# An antibody Fv against a Bacilli polyketide cyclase

The surface this Fv covers on its target, a polyketide cyclase from Bacilli, is a hydrophobic patch of strand and helix residues, bordered by proline-containing loops and several charged side chains. All structures and binding effects described here come from prediction rather than measurement.

Target sequence: MKFSFEVEAELTPQQIWPYYAEVNNWYKWEDDLQQISLDGQFKTGTVGKMTLAGQPPMNFTLTSVKDNEHFTDETTIPGVGTISFHHELKDLGTKTRIRHSIEFTPTDRKENVEDSRFLAGIFSDVPAAVFALIEAVR

Starting Fv: VH: QITLKESGPTLVKPTQTLTLTCTFSGFSMSTDFAVISWIRQPPGKALEWLASILFNDDKLNNPSLKSRLTVTKDTSKNQVVLTMTNMDPVDTATYYCARSRLDFFFLDPLDVWGQGTLVTVSS VL: DIQMTQSPSSLSTSVGDRVTITCRASQGVDILLAWYQQKPGKAPKLLIYAASKLESGVASRFSGSGSGTDFTFTISSLQPEDVATYFCQQNKDMRLTFGQGTKLEIK

Predicted structure:
């Protein structure tokens, strides 16, 4: 199950990328973020921690990073599955296509329609986060 | 008002299969991302988690009992069913069902409990 | 499996006294720890969640603190109606585990 939101903006990938790669910039586009840290460089395999409003701290892992192109972070919900957060930049010349996606992989079963309601709730903030990202870069 | 109630036999013979039903009202498992857990308490002893079933049909069983336990749900009837095979006198306990919710990435604690049902395993 | 160990196993004290119960986890559970009150013949009642947050409708004399592996439950001034067994429970792992309980009595 994968949910995606995308928009084209008059920004370059190089203008946007620091707001991904410097995790202290995540406060500027993730409204619920209360704390974040990364245990190393912004590279594939690096583990981080973040705290969202009203929730305990959670670990995430950068599972794919390509500078100015994309990154993915993953969080595991024990006993339920893994949620992957994809962030993609496509250079179109005068514009960049920004795509944020959420993908769910259940641990020990096939996904079902009940998973989609749960994931849709998590996804509901993604469009606003993309617009906040654009405004923060401008 | 949220309620849960356990129903089923109160006396079971050794080797028999126990089937307990948790009937709930005042919430939707789907809408509330609910988790129903079965917990037992032998007389005068600690609580022991048995099994859980989530709104999305994910199931978890206590590893020490996993081959004996089956949990299923019927959301059209607001019911969760626990089946426990090969009952033994040491399984005599009060059996509870209780509710929690999956709040995005984390499981909430058990905020509503049924009254419990005592199951005695005796020849 | 995350084991929960409570101390003491029983406690006898006077009305108005401060009561302290501790709970230790075998592995870190962050703040994902709850405290329950159970009166004889009754189901447990949730008092404290997320280590320190008071459940709605619960008296302010109850409190909790701690994170990681070491947690404390406090009744600031014991009342007669607080006679019960108290349990901690971790909810970091969906395979829930409970402390063995602390039986609280007056006198």
């Amino acid at each position: 199950m994968k949910f995606s939101f995308e928009v084209e903006a008059e920004l370059t990938p190089q203008q946007i990328w620091p707001y991904y790669a410097e995790v202290n910039n995540w406060y500027k586009w993730e409204d619920d973020l209360q704390q974040i840290s990364l245990d190393g460089q912004f590279k594939t395999g690096t583990v981080g921690k973040m705290t969202l409003a009203g929730q305990p701290p959670m670990n995430f892992t950068l599972t794919s990073v390509k500078d100015n192109e994309h990154f993915t972070d993953e969080t595991t919900i024990p006993g339920v599955g893994t949620i992957s957060f994809h962030h993609e930049l496509k250079d179109l010349g005068t514009k960049t296509r920004i795509r944020h996606s959420i993908e769910f992989t259940p641990t020990d079963r096939k996904e079902n329609v009940e998973d989609s309601r749960f994931l849709a709730g998590i996804f509901s903030d993604v469009p606003a986060a993309v617009f906040a990202l654009i405004e923060a870069v401008r | 008002q949220i309620t849960l109630k356990e129903s089923g036999p109160t006396l079971v013979k050794p080797t028999q299969t126990l089937t307990l039903t948790c009937t709930f009202s005042g919430f939707s498992m789907s809408t509330d991302f609910a988790v129903i857990s079965w917990i037992r308490q032998p007389p005068g002893k600690a609580l022991e988690w048995l099994a859980s079933i989530l709104f999305n049909d994910d199931k978890l069983n206590n590893p020490s009992l996993k081959s004996r336990l089956t949990v299923t749900k019927d959301t059209s009837k607001n019911q969760v069913v626990l089946t426990m095979t090969n009952m033994d006198p040491v399984d005599t306990a009060t059996y509870y069902c209780a509710r929690s919710r999956l709040d995005f990435f984390f499981l909430d604690p058990l905020d509503v409990w049924g009254q419990g049902t005592l199951v005695t395993v005796s020849s | 499996d995350i084991q929960m160990t409570q101390s003491p196993s029983s406690l006898s004290t006077s009305v108005g006294d401060r009561v302290t119960i501790t709970c230790r986890a075998s592995q870190g559970v962050d703040i994902l720890l709850a405290w329950y009150q159970q009166k004889p013949g009754k189901a447990p009642k949730l008092l404290i969640y997320a280590a320190s947050k008071l459940e709605s409708g619960v008296a302010s004399r109850f409190s909790g603190s701690g994170s990681g592996t070491d947690f404390t439950f406090t009744i600031s001034s014991l009342q007669p109606e607080d006679v019960a067994t108290y349990f901690c429970q971790q909810n970091k792992d969906m395979r829930l585990t409970f402390g063995q309980g602390t039986k609280l009595e007056i006198k």

Numbering is sequential along each chain. Antibody residues are marked heavy-chain or light-chain, and unmarked residues belong to the target. Each mutant is built on and compared with the template, the best design so far.

## CDR-H2 and neighbouring contacts

Heavy-chain D58S is predicted to boost binding greatly. The aspartate packs against Arg109 and forms a salt bridge with it, whereas serine makes a hydrogen bond to the same residue. A small, neutral group may fit here at a lower cost in shed water than a carboxylate. This mutant becomes the template.

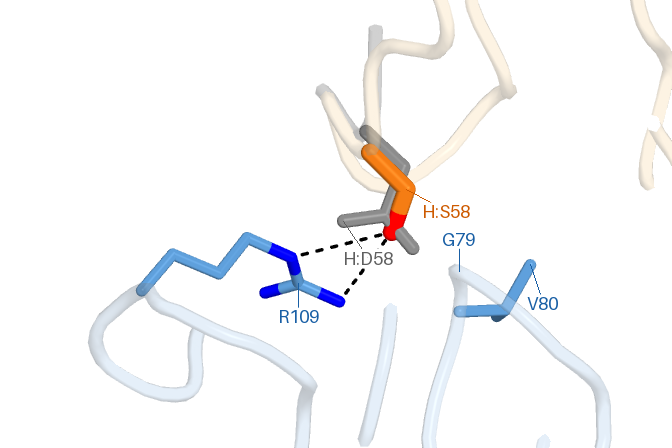
Heavy-chain D58S, with the old side chain in gray, the new one in orange, and target residues Gly79, Val80 and Arg109 in blue. Dashes in these pictures mark polar contacts in a single prediction; the text goes by what most predictions agree on, which may be fewer bonds.

Combining heavy-chain L54F and F55H with light-chain L32D is predicted to be harmful. Heavy-chain Phe54 still meets Val80, and light-chain Asp32 still meets Pro56, but heavy-chain His55 keeps only Phe118, losing Glu114. New contacts elsewhere with Val80 and Pro78 do not compensate. Polar groups against nonpolar surfaces may be the cost, though no edit is isolated. The template stays.

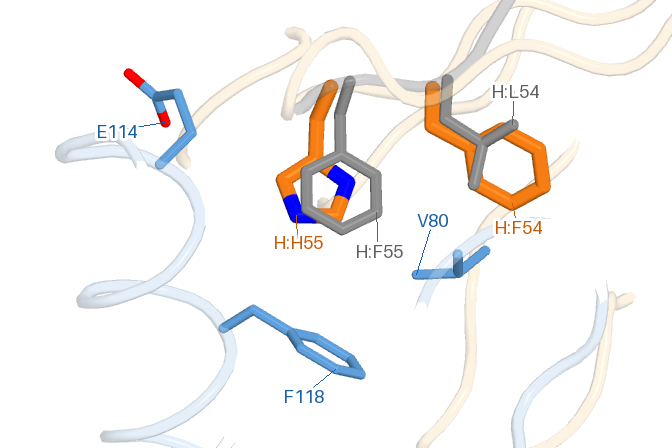
Heavy-chain F55H and L54F near Val80, Glu114 and Phe118.

Heavy-chain S58L and L102I with light-chain I31M are predicted to diminish binding. Heavy-chain Leu58 trades the Arg109 hydrogen bond for contact with Gly79, heavy-chain Ile102 keeps Phe118 but loses Ile77, and light-chain Met31 shifts from Pro56 to Pro57. Heavy-chain Phe105 gains Leu52 and Ile122, while CDR-H2 loses packing against Val80, Arg109 and Glu114. The losses seem to outweigh the gains, and all three edits are dropped.

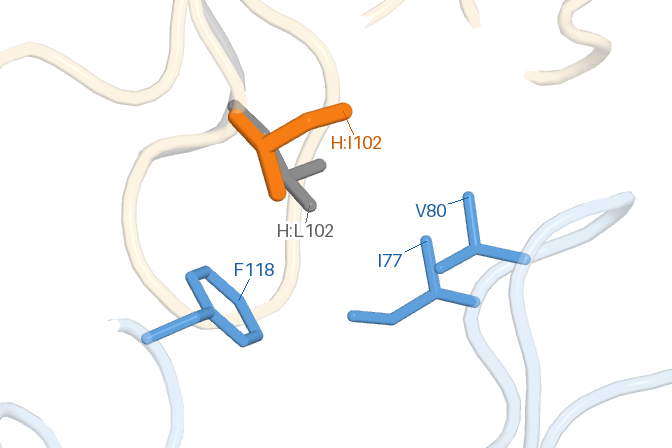
Heavy-chain L102I beside Ile77, Val80 and Phe118.

## The charged rim

In CDR-H1, heavy-chain S30Y is predicted to be harmful. Serine hydrogen-bonds to Glu114 and Arg117, while tyrosine only rests against Glu114. The ring probably carries its hydroxyl too far out to serve these helix residues, so serine stays.

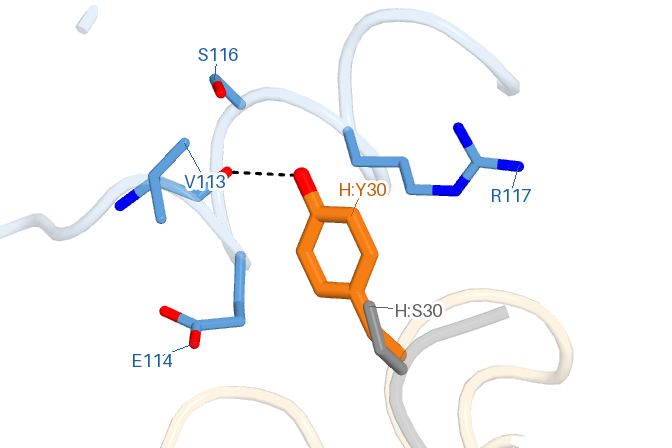
Heavy-chain S30Y alongside Glu114 and Arg117.

Heavy-chain S58E is predicted to diminish binding. Glutamate replaces serine's hydrogen bond with packing and a salt bridge to Arg109, but heavy-chain Leu54 loses Val80. The charge pair apparently does not repay the disturbance to nearby packing, and the template is unchanged.

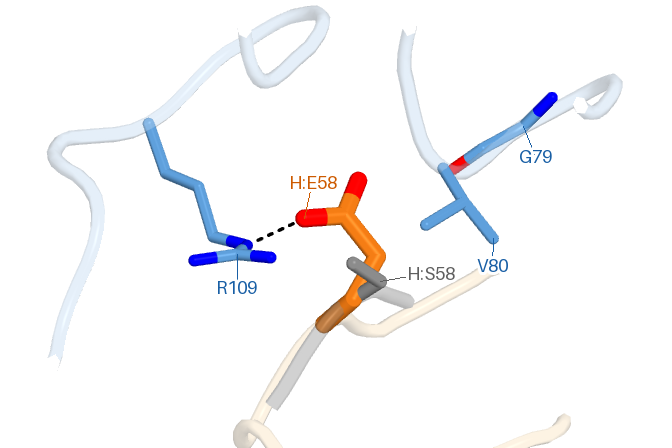
Heavy-chain S58E with Gly79, Val80 and Arg109.

The CDR-H3 edit heavy-chain F104R is predicted to be helpful. Phenylalanine lies against Gln55 and Ile122. Arginine gives up Ile122, keeps Gln55 and forms a salt bridge with Asp32, while heavy-chain Ser58 gains Val80. Arginine's long stem plausibly preserves some packing as its tip reaches an acidic partner that the ring cannot use. The edit joins the template.

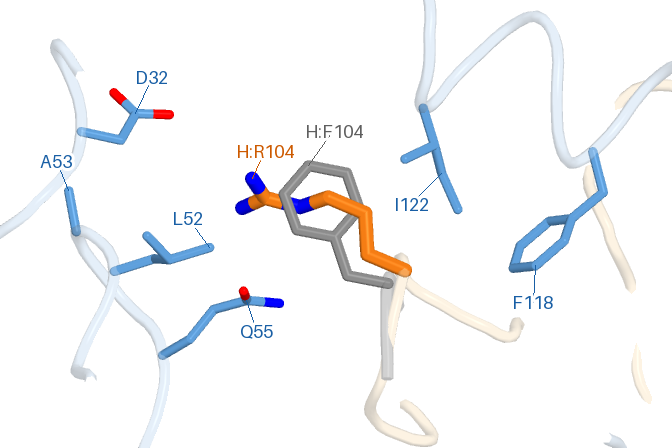
Heavy-chain F104R among Asp32, Gln55, Phe118 and Ile122.

Heavy-chain N56R is predicted to be harmful. Asparagine hydrogen-bonds to Asp115, makes backbone hydrogen bonds with Arg109 and Asn112, and packs against Arg109 and Glu114. Arginine keeps the Asn112 bond, forms salt bridges with Asp108 and Asp115, and reaches Pro106 and the Lys110 backbone. However, it leaves Arg109 and Glu114, heavy-chain Ser58 loses Arg109 and Val80, and heavy-chain Leu54 loses Val80. The long side chain appears to unseat its own loop, and it is not kept.

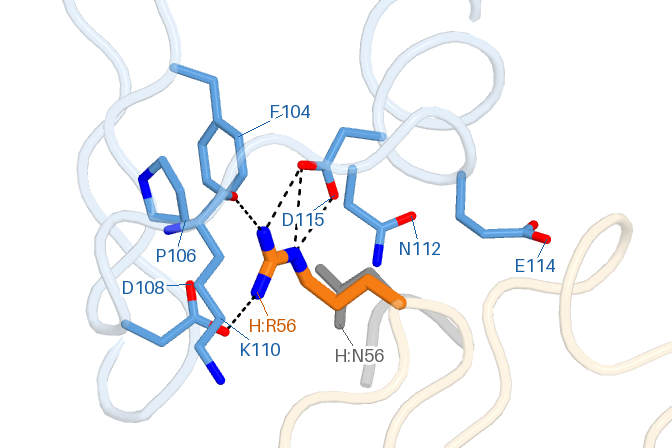
Heavy-chain N56R near Pro106, Asp108, Lys110, Asn112 and Asp115.

## The Gln55 and Gly79 loops

Heavy-chain D103H is predicted to diminish binding. Aspartate makes a backbone hydrogen bond with Gln55, which histidine only grazes. Heavy-chain Arg104 gains a salt bridge to Asp125, and light-chain Met94 picks up Val80 as heavy-chain Ser58 loses it. Losing a backbone bond suggests that the side chain helps set the shape of CDR-H3. The template retains aspartate.

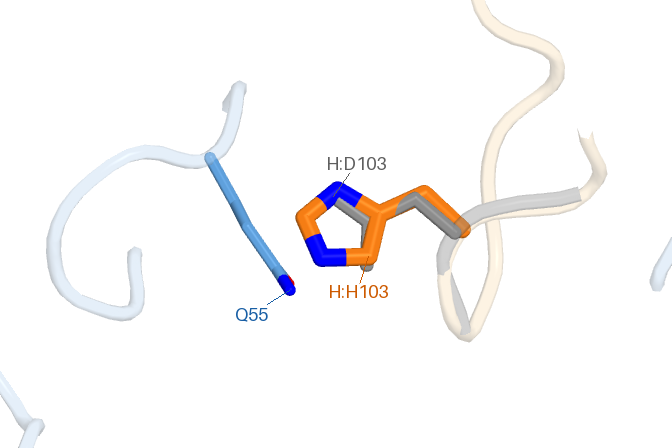
Heavy-chain D103H next to Gln55.

Heavy-chain L60I together with light-chain N91S and R95L is predicted to boost binding. Isoleucine touches Gly79 just as leucine does, and neither light-chain position has a lasting target contact before or after. The contacts do not explain the gain, and no single edit can be credited. All three enter the template.

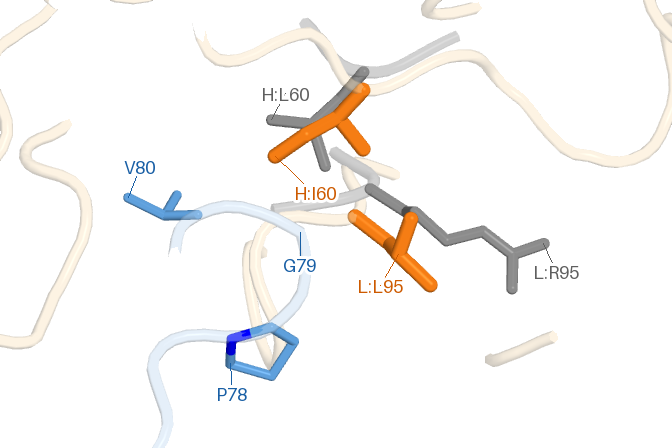
Heavy-chain L60I and light-chain R95L, shown with Pro78, Gly79 and Val80.

## The hydrophobic patch

Heavy-chain L102T is predicted to be very harmful. Leucine spans Ile77 and Phe118, whereas threonine reaches only Phe118. Heavy-chain Ile60 also loses Gly79, although heavy-chain Asp103 adds a hydrogen bond to Gln55. Isoleucine at this position also misses Ile77, suggesting that side chains branched near the backbone lack leucine's reach. Leucine stays.

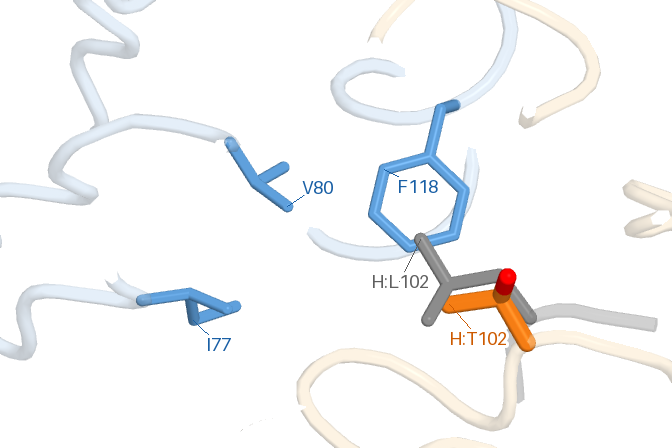
Heavy-chain L102T with Ile77, Val80 and Phe118.

The mutant carrying heavy-chain F55V, S58L and F105V is predicted to diminish binding sharply. In the template, heavy-chain Phe55 covers Glu114 and Phe118, heavy-chain Ser58 engages Val80 and Arg109, and heavy-chain Phe105 nestles among Met58, Thr75, Ile77, Ile83 and Phe85. The mutant cannot be placed reliably on the target, so its contacts are unknown. Shrinking two rings plausibly removes much of the packing, but the three effects cannot be separated. The template stands.

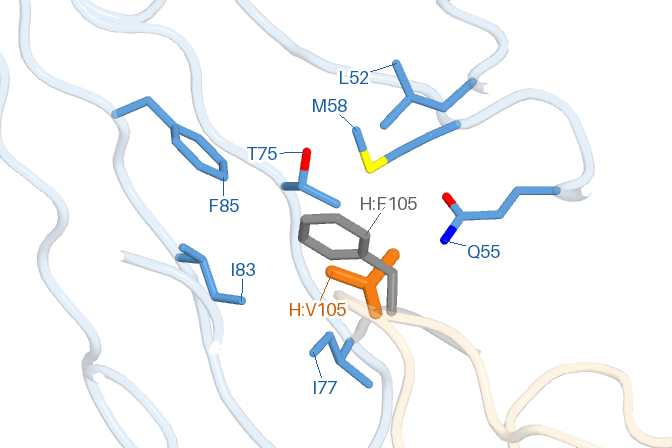
Heavy-chain F105V, shown with Met58, Thr75, Ile77, Ile83 and Phe85.

## Around Pro78 and Arg109

Light-chain D93F, in CDR-L3, is predicted to be harmless, leaving binding about the same. Both side chains lean on Pro78, and light-chain Met94 now touches it too. Tolerance of such different residues suggests an undemanding edge position. With no clear gain, the edit is left out.

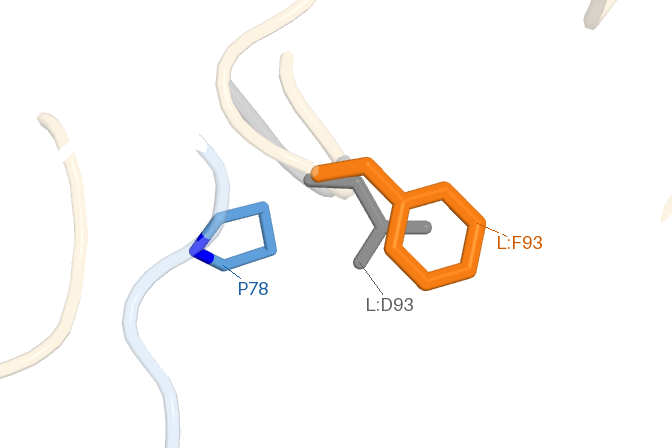
Light-chain D93F beside Pro78.

Heavy-chain S58D, which restores the starting residue, is predicted to be harmful. The Arg109 salt bridge returns, but this position and heavy-chain Leu54 both lose Val80. Heavy-chain Asn56 also loses its backbone bond with Arg109, and heavy-chain Ile60 leaves Gly79. As with glutamate, an acid here seems to gain its charge pair at its neighbours' expense. Serine remains in the template.

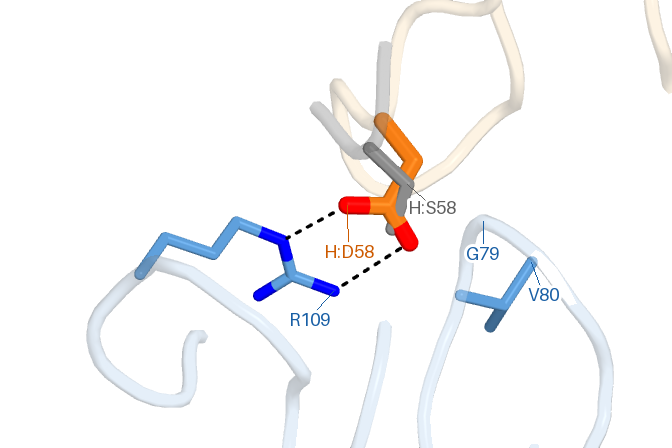
Heavy-chain S58D near Gly79, Val80 and Arg109.

Together, heavy-chain M29L, S58N and R104G are predicted to diminish binding greatly. Heavy-chain position 29 has no stable target contact either way. Heavy-chain Asn58 keeps Val80 and Arg109 and adds hydrogen bonds to the backbone of Gly79 and Val80. Heavy-chain Gly104 loses the Asp32 salt bridge and only brushes Gln55, Ile77 and Phe118, while packing elsewhere against Gly79, Ile77 and Thr75 is lost. Glycine may loosen CDR-H3, but this mutant does not isolate it. None of the edits is kept.

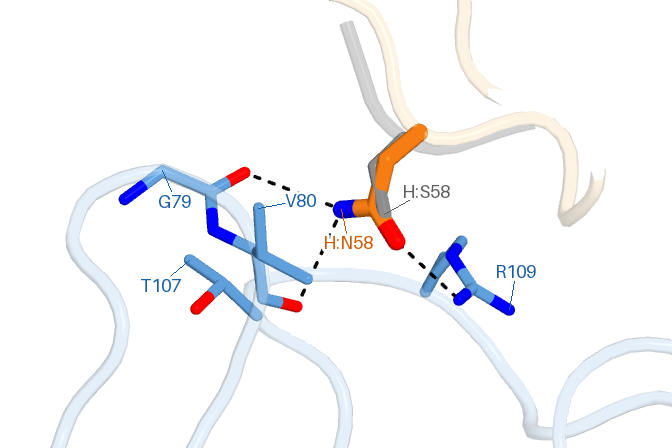
Heavy-chain S58N with Gly79, Val80, Thr107 and Arg109.

Heavy-chain D57Y is predicted to be harmless but brings no clear benefit. Either residue only skims Arg109 and Asn112, which may explain the tolerance, although heavy-chain Asn56 loses its backbone bond with Arg109. The template is unchanged.

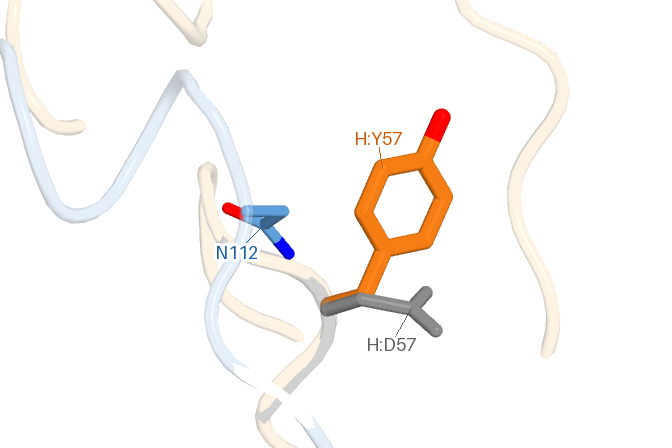
Heavy-chain D57Y near Asn112.

## The whole interface

The best design carries heavy-chain D58S, L60I and F104R with light-chain N91S and R95L. It is predicted to bind far better than the starting Fv, and its interface is modelled with confidence.

Final Fv: VH: QITLKESGPTLVKPTQTLTLTCTFSGFSMSTDFAVISWIRQPPGKALEWLASILFNDSKINNPSLKSRLTVTKDTSKNQVVLTMTNMDPVDTATYYCARSRLDRFFLDPLDVWGQGTLVTVSS VL: DIQMTQSPSSLSTSVGDRVTITCRASQGVDILLAWYQQKPGKAPKLLIYAASKLESGVASRFSGSGSGTDFTFTISSLQPEDVATYFCQQSKDMLLTFGQGTKLEIK

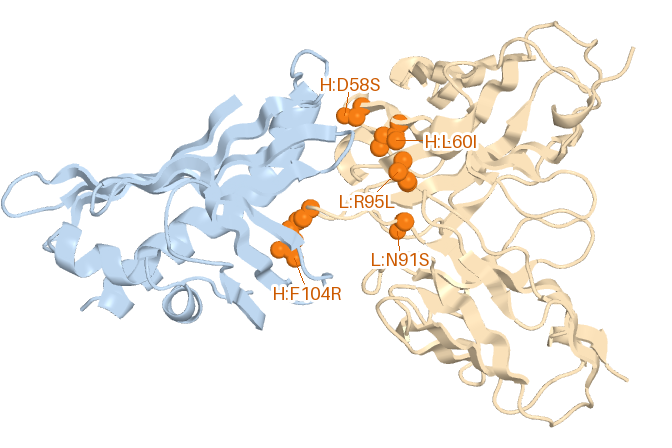
The final complex, with the target in pale blue, the binder in pale orange, and side chains that differ from the start as orange spheres.

The predictions favor a hydrophobic centre, with heavy-chain Phe105 against the target's strands, heavy-chain Leu102 bridging Ile77 and Phe118, and heavy-chain Phe33 and Phe55 on Phe118. Heavy-chain Phe106 and light-chain Ile31 and Leu32 cover Pro56.

Around that centre, they favor small, neutral hydrogen-bonding residues: heavy-chain Ser30 for Glu114, heavy-chain Asn56 for Asp115, and heavy-chain Ser58 for Arg109. In CDR-H3, they prefer heavy-chain Asp103 beside Gln55 and heavy-chain Arg104 paired with Asp32. Heavy-chain position 57 and light-chain position 93 each tolerate an aromatic replacement.

They disfavor acids at heavy-chain position 58, bulky residues at heavy-chain positions 30 and 56, and smaller or more polar side chains in the hydrophobic centre. On this surface, an added salt bridge appears to help predicted binding only when the neighbouring residues keep their contacts.